User: The target is a GatB/YqeY domain-containing protein from the Parcubacteria group: MTLVEQINSDLKEFLKAGKSFEAGVLRMIIASFKNKEIEKRGNGQDINLSQEEVIDILAKEYKKRKEAMEIYTGAGRANLAEKEKQETEIIKNYLPEQMSAPEIEKSVMEIIEKLGASGQKDFGKVMGQAVKELKGKADSAVISEIVKTKLGN

The starting design is a 63-residue minibinder: SPELREAILDLPEVARILIRMILEEAKGGGEEEARRKIRRVLPIVGWMIARRIMEDALERAAQ

Predicted starting complex, target first:
């Protein structure tokens, strides 16, 4: 069963159970899938979403809500921050387990060693491999900062 | 729903509060720091507003 098929199935179950909040979150996710399909059709691409594209969409939806949660918390709007948190918990069920900063660092160091990389001239090579290996498990901005730091000067 | 409607009516007020909070956090860093923080936050706020509009539309279509 594909991830999209699982999400559609879960939406049906949430609706049957009267879980309108959870259903609402999955409807927004499905709308994001459809928006991507429309974009791909406009570019003359195959509209079928790969597993990688689906995970990327889910990760972006997760990250936006984490950022919104931080903004609401900083503004003293705890009830709005809590809604964002609840939405992230629903989306998280469909994402691979997220890596901690130490875990990302370890993986980047292993990639650097494997590629024989040294210095900033190898940033693109290391970054490309790290994004590929850690897709859906780590924020690319966090990966980028770690790669820059570990390649040093 | 009454909760969604209340949240939509609050969006401009929340956006103003959030921008004020970011400006207060940037005071120690001066005008340049404040501008940098605003540029980072504005796309997120725009997405939050657009999402509320979409949620309302999807809810109306379901009922």
């Amino acid at each position: 069963m594909t991830l999209v098929e699982q999400i559609n199935s879960d939406l049906k179950e949430f609706l049957k159970a009267g879980k309108s909040f959870e259903a609402g979150v999955l409807r927004m996710i499905i709308a994001s899938f459809k928006n991507k399909e429309i974009e791909k059709r406009g570019n003359g691409q195959d509209i079928n979403l790969s597993q990688e594209e689906v995970i990327d969409i889910l990760a972006k939806e997760y990250k936006k809500r984490k950022e919104a949660m931080e903004i609401y918390t900083g503004a003293g709007r705890a009830n709005l921050a809590e809604k964002e948190k609840q939405e992230t918990e629903i989306i998280k069920n469909y994402l691979p387990e997220q890596m901690s900063a130490p875990e990302i660092e370890k993986s980047v160091m292993e990639i650097i060693e494997k590629l024989g990389a040294s210095g900033q001239k190898d940033f693109g090579k290391v970054m490309g491999q790290a994004v590929k290996e850690l897709k859906g498990k780590a924020d690319s901005a966090v990966i980028s900062e770690i790669v820059k730091t570990k390649l040093g000067n | 729903s009454p909760e969604l409607r209340e949240a939509i009516l609050d969006l401009p007020e929340v956006a103003r509060i959030l921008i004020r909070m970011i400006l207060e956090e940037a005071k120690g860093g001066g005008e340049e720091e404040a501008r940098r923080k605003i540029r980072r936050v504005l796309p997120i706020v725009g997405w939050m507003i657009a999402r509320r509009i979409m949620e309302d539309a999807l809810e109306r279509a379901a009922q």

How does it sit on the target?

Model: Two binder helices make the contacts. On the first, V14, I17, L18 and M21 cover a patch formed by target I71, Y72, G74, A75 and L80. On the second, I44, W47 and M48 lie along the target helix from K64 to Y72. Binder R51 forms salt bridges with target E84 and E87, and joins binder M54, E55 and L58 around target M28. All structures and outcomes here are computed predictions, not assay results.

User: The first candidate swaps E to R at position 3 and L to P at position 18 of the binder. Does binding survive intact?

Model: Binder E3 has no lasting target contact, while L18 rests on target I71, Y72 and A75. Predicted binding survives about unchanged, and the starting design remains the baseline, the best so far. R3 makes no steady contact either, and P18 keeps only target I71. Proline usually strains a helix, so the contacts do not explain this tolerance.

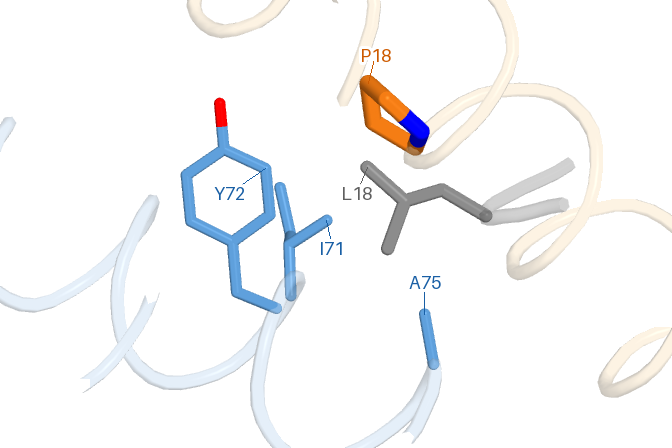
L to P at position 18 beside target I71, Y72 and A75, with the old side chain gray, the new one orange and target residues blue. The close-ups each come from a single predicted structure, whose polar contacts are dashed; only those that persist from model to model count as bonds in the text.

User: Is a candidate with M to Q at position 21 and W to K at position 47 going to bind worse?

Model: Binder M21 touches target G74 and A75, and W47 lies against target K64 and R65. Yes, it is predicted to bind worse, with no reliable placement on the target. Lysine may be repelled by those two positive residues, though either swap could contribute.

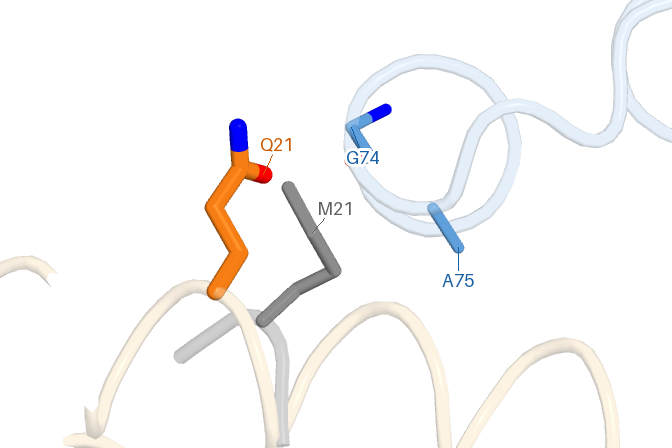
M to Q at position 21, overlaid on the earlier pose, with target G74 and A75.

User: Does L to V at position 11, with E to F at position 55, lose or gain affinity?

Model: Binder L11 has no steady contact, and E55 leans on target M28 near the like charge of target E87. The candidate loses predicted affinity, and its position becomes uncertain. Removing a charge conflict might seem helpful, so the cause is unclear.

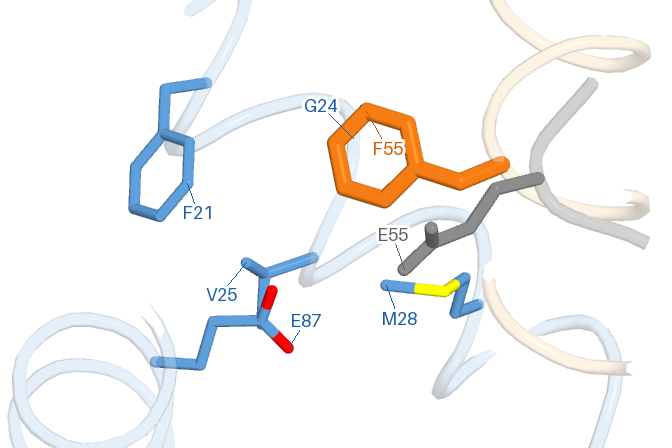
E to F at position 55, with target F21, G24, V25, M28 and E87.

User: How would binding shift with V to I at position 14 and M to Q at position 21?

Model: Binder V14 sits against target Y72 and L80, and M21 against target G74 and A75. Binding is predicted to strengthen greatly, and both swaps enter the baseline. I14 meets target Y72, A75 and R77, while Q21 only grazes G74. Elsewhere, binder L11 gains target Y72, binder L18 gains target G74, and binder R40 pairs with target E70. Isoleucine's extra carbon may fill the patch better and settle the helix, but neither swap is tested alone.

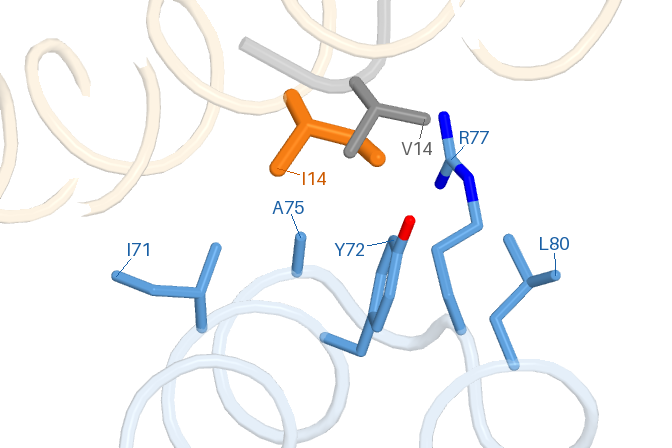
V to I at position 14, with target I71, Y72, A75, R77 and L80.

User: What is the net effect of E to Y at position 13 and R to S at position 51 on this baseline?

Model: Binder E13 brushes target R77, while R51 bridges to target E84 and E87 near the positive R65. The prediction is a large net loss in binding. Y13 still only brushes R77, and S51 scarcely reaches target M28 and R65. Losing both salt bridges is the likely cost, as serine is short and uncharged.

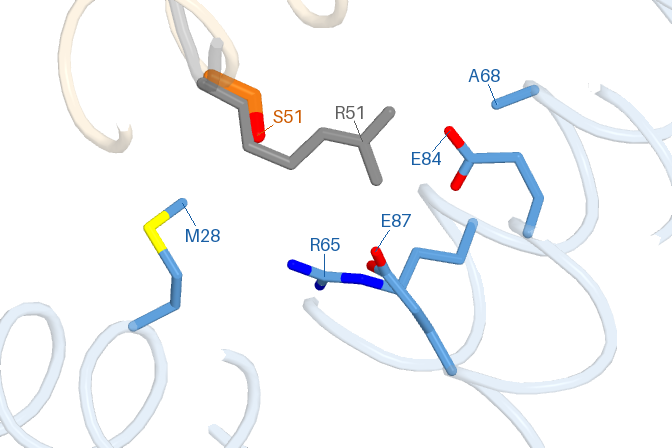
R to S at position 51, with target M28, R65, E84 and E87.

User: After I to E at position 44 and R to E at position 52, does binding go down?

Model: Binder I44 rests on target E67 and I71, and R52 forms a salt bridge with target E84. Yes, predicted binding drops sharply, and no dependable pose emerges. Each new glutamate would face a target glutamate, probably trading a favorable contact for repulsion.

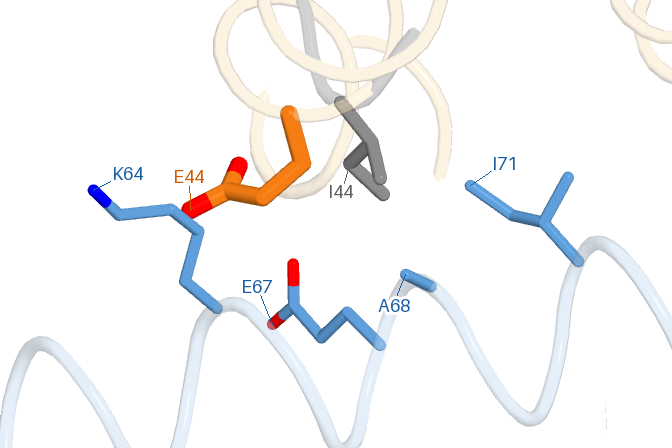
I to E at position 44, with target K64, E67, A68 and I71.

User: Does binding survive D to P at position 10 and E to L at position 55?

Model: Binder D10 pairs with target R77, and E55 touches target M28. No, modelled binding weakens greatly. P10 touches R77 without a salt bridge, and L55 meets target G24 and M28. Binder R40 gains a bridge to target E67, but binder V41 leaves target I71. The lost charge pair and packing may outweigh the gains.

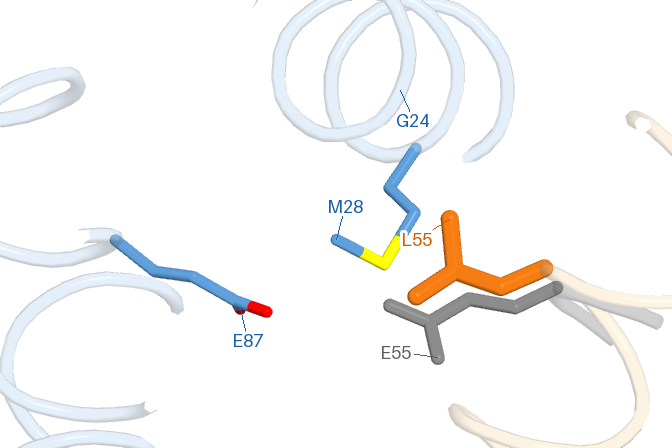
E to L at position 55, with target G24, M28 and E87.

User: Will I to V at position 14, with M to Y at position 48, bind worse?

Model: Binder I14 contacts target Y72, A75 and R77, while M48 nestles among target A68, I71 and Y72. Yes, it is expected to bind far worse, with no trustworthy placement. Valine removes a carbon, and a rigid tyrosine ring may not fit where flexible methionine does.

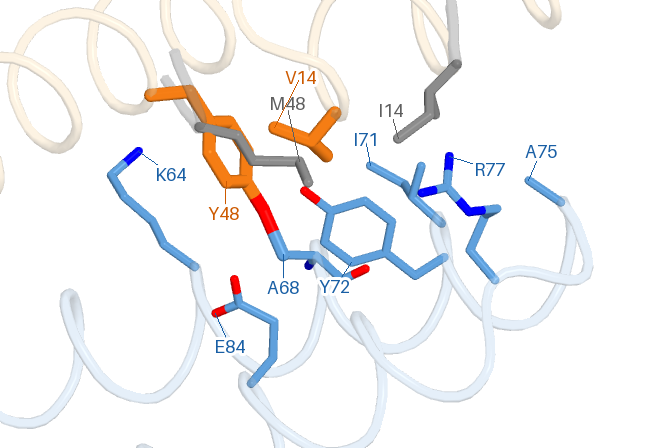
M to Y at position 48 and I to V at position 14, with target A68, I71, Y72, A75 and R77.

User: Is affinity lost or gained with V to L at position 41 and W to R at position 47?

Model: Binder V41 touches target I71, and W47 covers target K64 and R65. Much predicted affinity is lost, and the pose is unresolved. Tryptophan can lie flat along the carbon stems of lysine and arginine, whereas another positive charge is probably unwelcome. The larger leucine may also crowd its site.

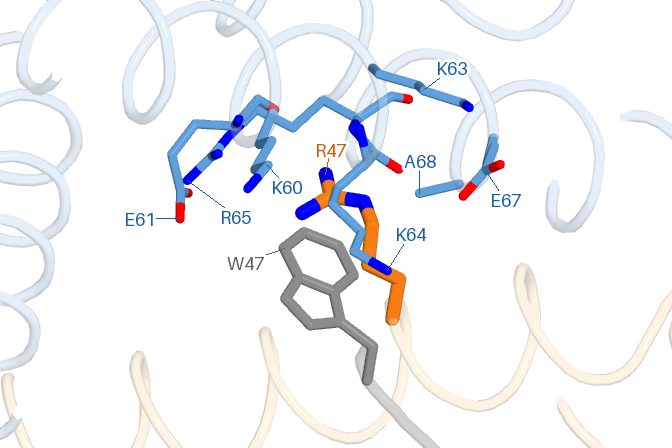
W to R at position 47, overlaid on the earlier pose, with target residues including K60, K63, K64 and R65.

User: How would binding shift if W to R at position 47 came with M to E at position 54 instead?

Model: Binder W47 again starts on target K64 and R65, and M54 rests on target M28. Computed binding weakens greatly, with no clear bound arrangement. Glutamate is probably a poor partner for the oily M28. Every candidate with a positive residue at binder position 47 fares worse, which suggests a shared cause without isolating it.

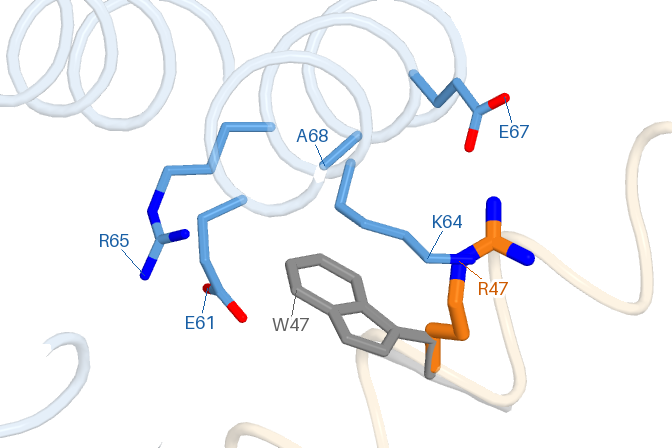
W to R at position 47, overlaid on the earlier pose, with target E61, K64, R65, E67 and A68.

User: What is the net effect of L to I at position 18 and M to Q at position 48?

Model: Binder L18 lies on target I71, G74 and A75, and M48 on target A68, I71 and Y72. A large net loss in binding is predicted, and the new contacts cannot be assigned. Glutamine is about methionine's size, but its amide may be costly to bury in this nonpolar spot.

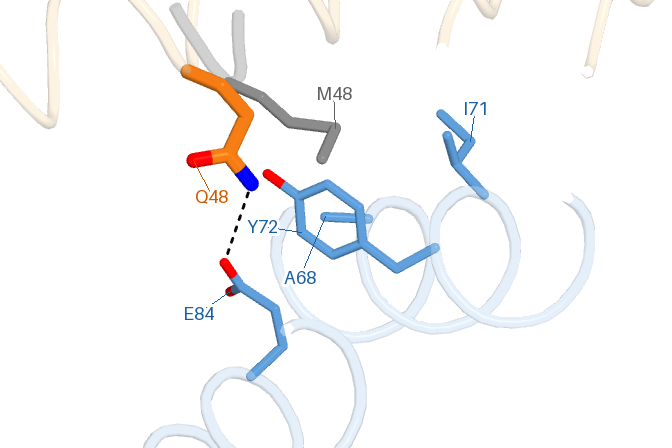
M to Q at position 48, with target A68, I71, Y72 and E84.

User: Does binding go down after I to F at position 14 and L to Q at position 58?

Model: Binder I14 fits against target Y72, A75 and R77, and L58 against target R27. Yes, predicted binding falls steeply. F14 keeps Y72 and R77 but loses A75, and Q58 has no lasting contact. Binder E55 gains a salt bridge with target K83, yet binder D10, L11 and L18 lose target R77, Y72 and G74, respectively. The bulky ring plausibly pushes the first helix out of position.

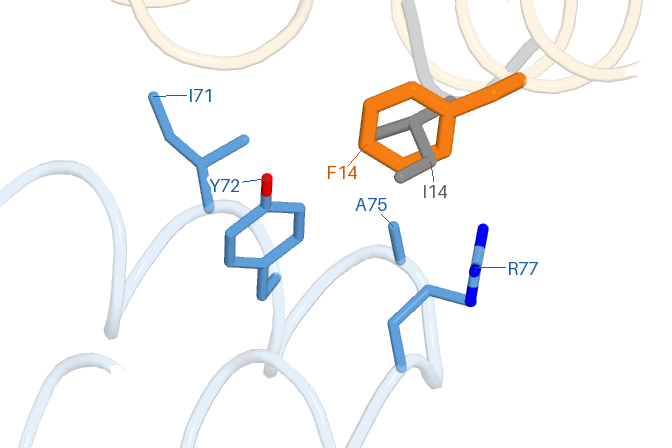
I to F at position 14, with target I71, Y72, A75 and R77.

User: Does binding stay intact with M to T at position 48 and E to V at position 55?

Model: Binder M48 reaches target A68, I71 and Y72, and E55 reaches target M28. No, it is predicted to weaken greatly, leaving no reliable pose. Threonine may be too short for the site, and both new residues branch next to the backbone, which helices tend to disfavor.

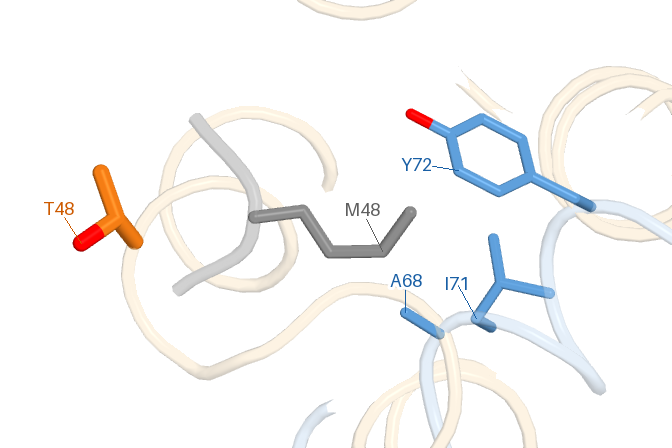
M to T at position 48, overlaid on the earlier pose, with target A68, I71 and Y72.

User: Is R to P at position 51, with R to V at position 52, going to bind worse?

Model: Both binder arginines pair with target E84, and R51 also with target E87. Yes, modelled binding is far worse, and the placement is uncertain. Neither replacement can form a salt bridge, and proline may also kink the second helix.

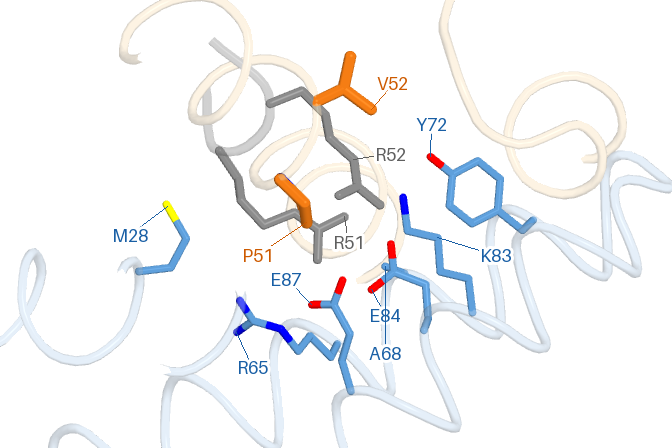
R to P at position 51 and R to V at position 52, overlaid on the earlier pose, with target M28, R65, E84 and E87.

User: Does R to E at position 20, with A to E at position 57, lose or gain affinity?

Model: Neither binder R20 nor A57 has a steady target contact. The candidate gains predicted affinity, and both swaps join the baseline. The glutamates make no lasting contact either. Binder L58 gains target M28, while binder R52 loses its bridge to target E84. A change in overall charge or helix behavior might help, but the contacts do not settle why.

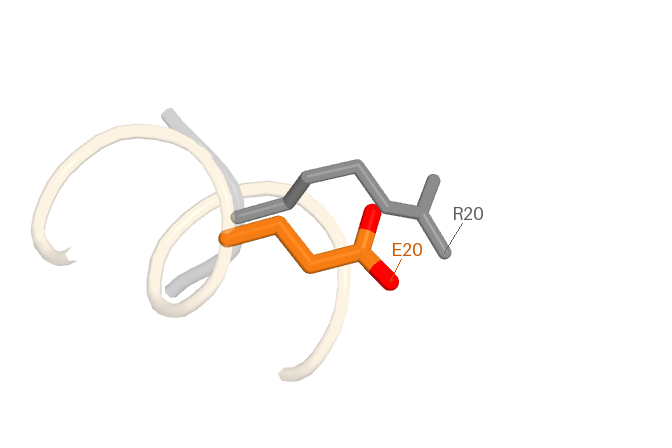
R to E at position 20, with no target residue near enough to draw.

User: How would binding shift with R to H at position 51 and E to Y at position 55?

Model: Binder R51 and E55 both touch target M28, and R51 bridges to target E84 and E87. Binding is expected to weaken greatly. Both new rings keep M28, and H51 hydrogen-bonds to target R65 and E87. Binder I17 gains target A75, and binder Q21 hydrogen-bonds to the backbone of target G74. These additions apparently cannot replace arginine's salt bridges.

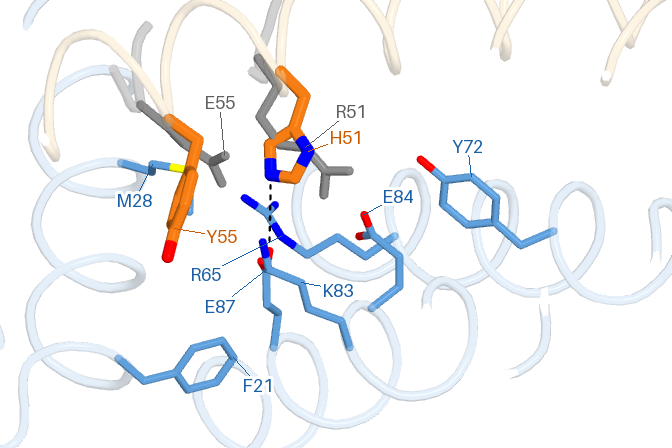
R to H at position 51 and E to Y at position 55, with target M28, R65, E84 and E87.

User: Which design comes out best overall?

Model: It carries V to I at position 14, R to E at position 20, M to Q at position 21 and A to E at position 57. It is predicted to bind far better than the start, with a confidently modelled interface. Its sequence is: SPELREAILDLPEIARILIEQILEEAKGGGEEEARRKIRRVLPIVGWMIARRIMEDELERAAQ

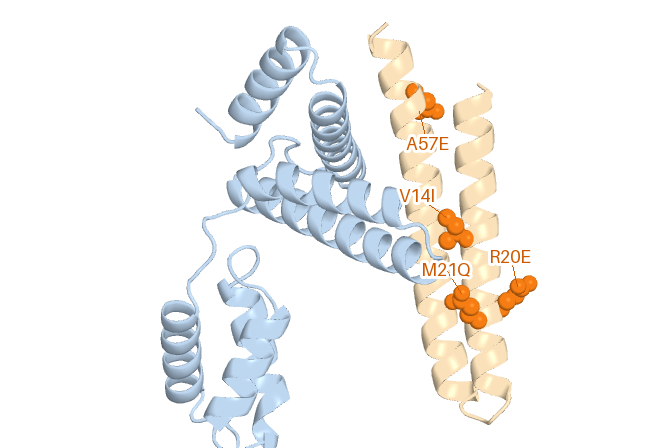
The whole final complex, with the target pale blue, the binder pale orange and side chains that differ from the start as orange spheres.

User: What does this target want from a binder?

Model: The predictions favor a nonpolar center flanked by charge pairs, though paired swaps make each position's role an inference. Binder L11, I14, L18, V41, I44 and M48 cover the target surface around A68, I71, Y72 and A75. Position 14 seems to suit a medium branched side chain, and position 48 a long, flexible, nonpolar one. Binder W47 offers a broad ring to target K64 and R65, while binder M54 and L58 give target M28 hydrophobic partners. Around these, binder D10 pairs with target R77, binder R40 with target E70, and binder R51 with target E84 and E87.

The predictions argue against positive charge at binder position 47, negative charge at 44 or 54, an aromatic ring at 14 or 48, a polar residue at 48, and giving up arginine at 51. They also favor keeping binder E55 despite its like-charged neighbor, since every candidate replacing it fares worse.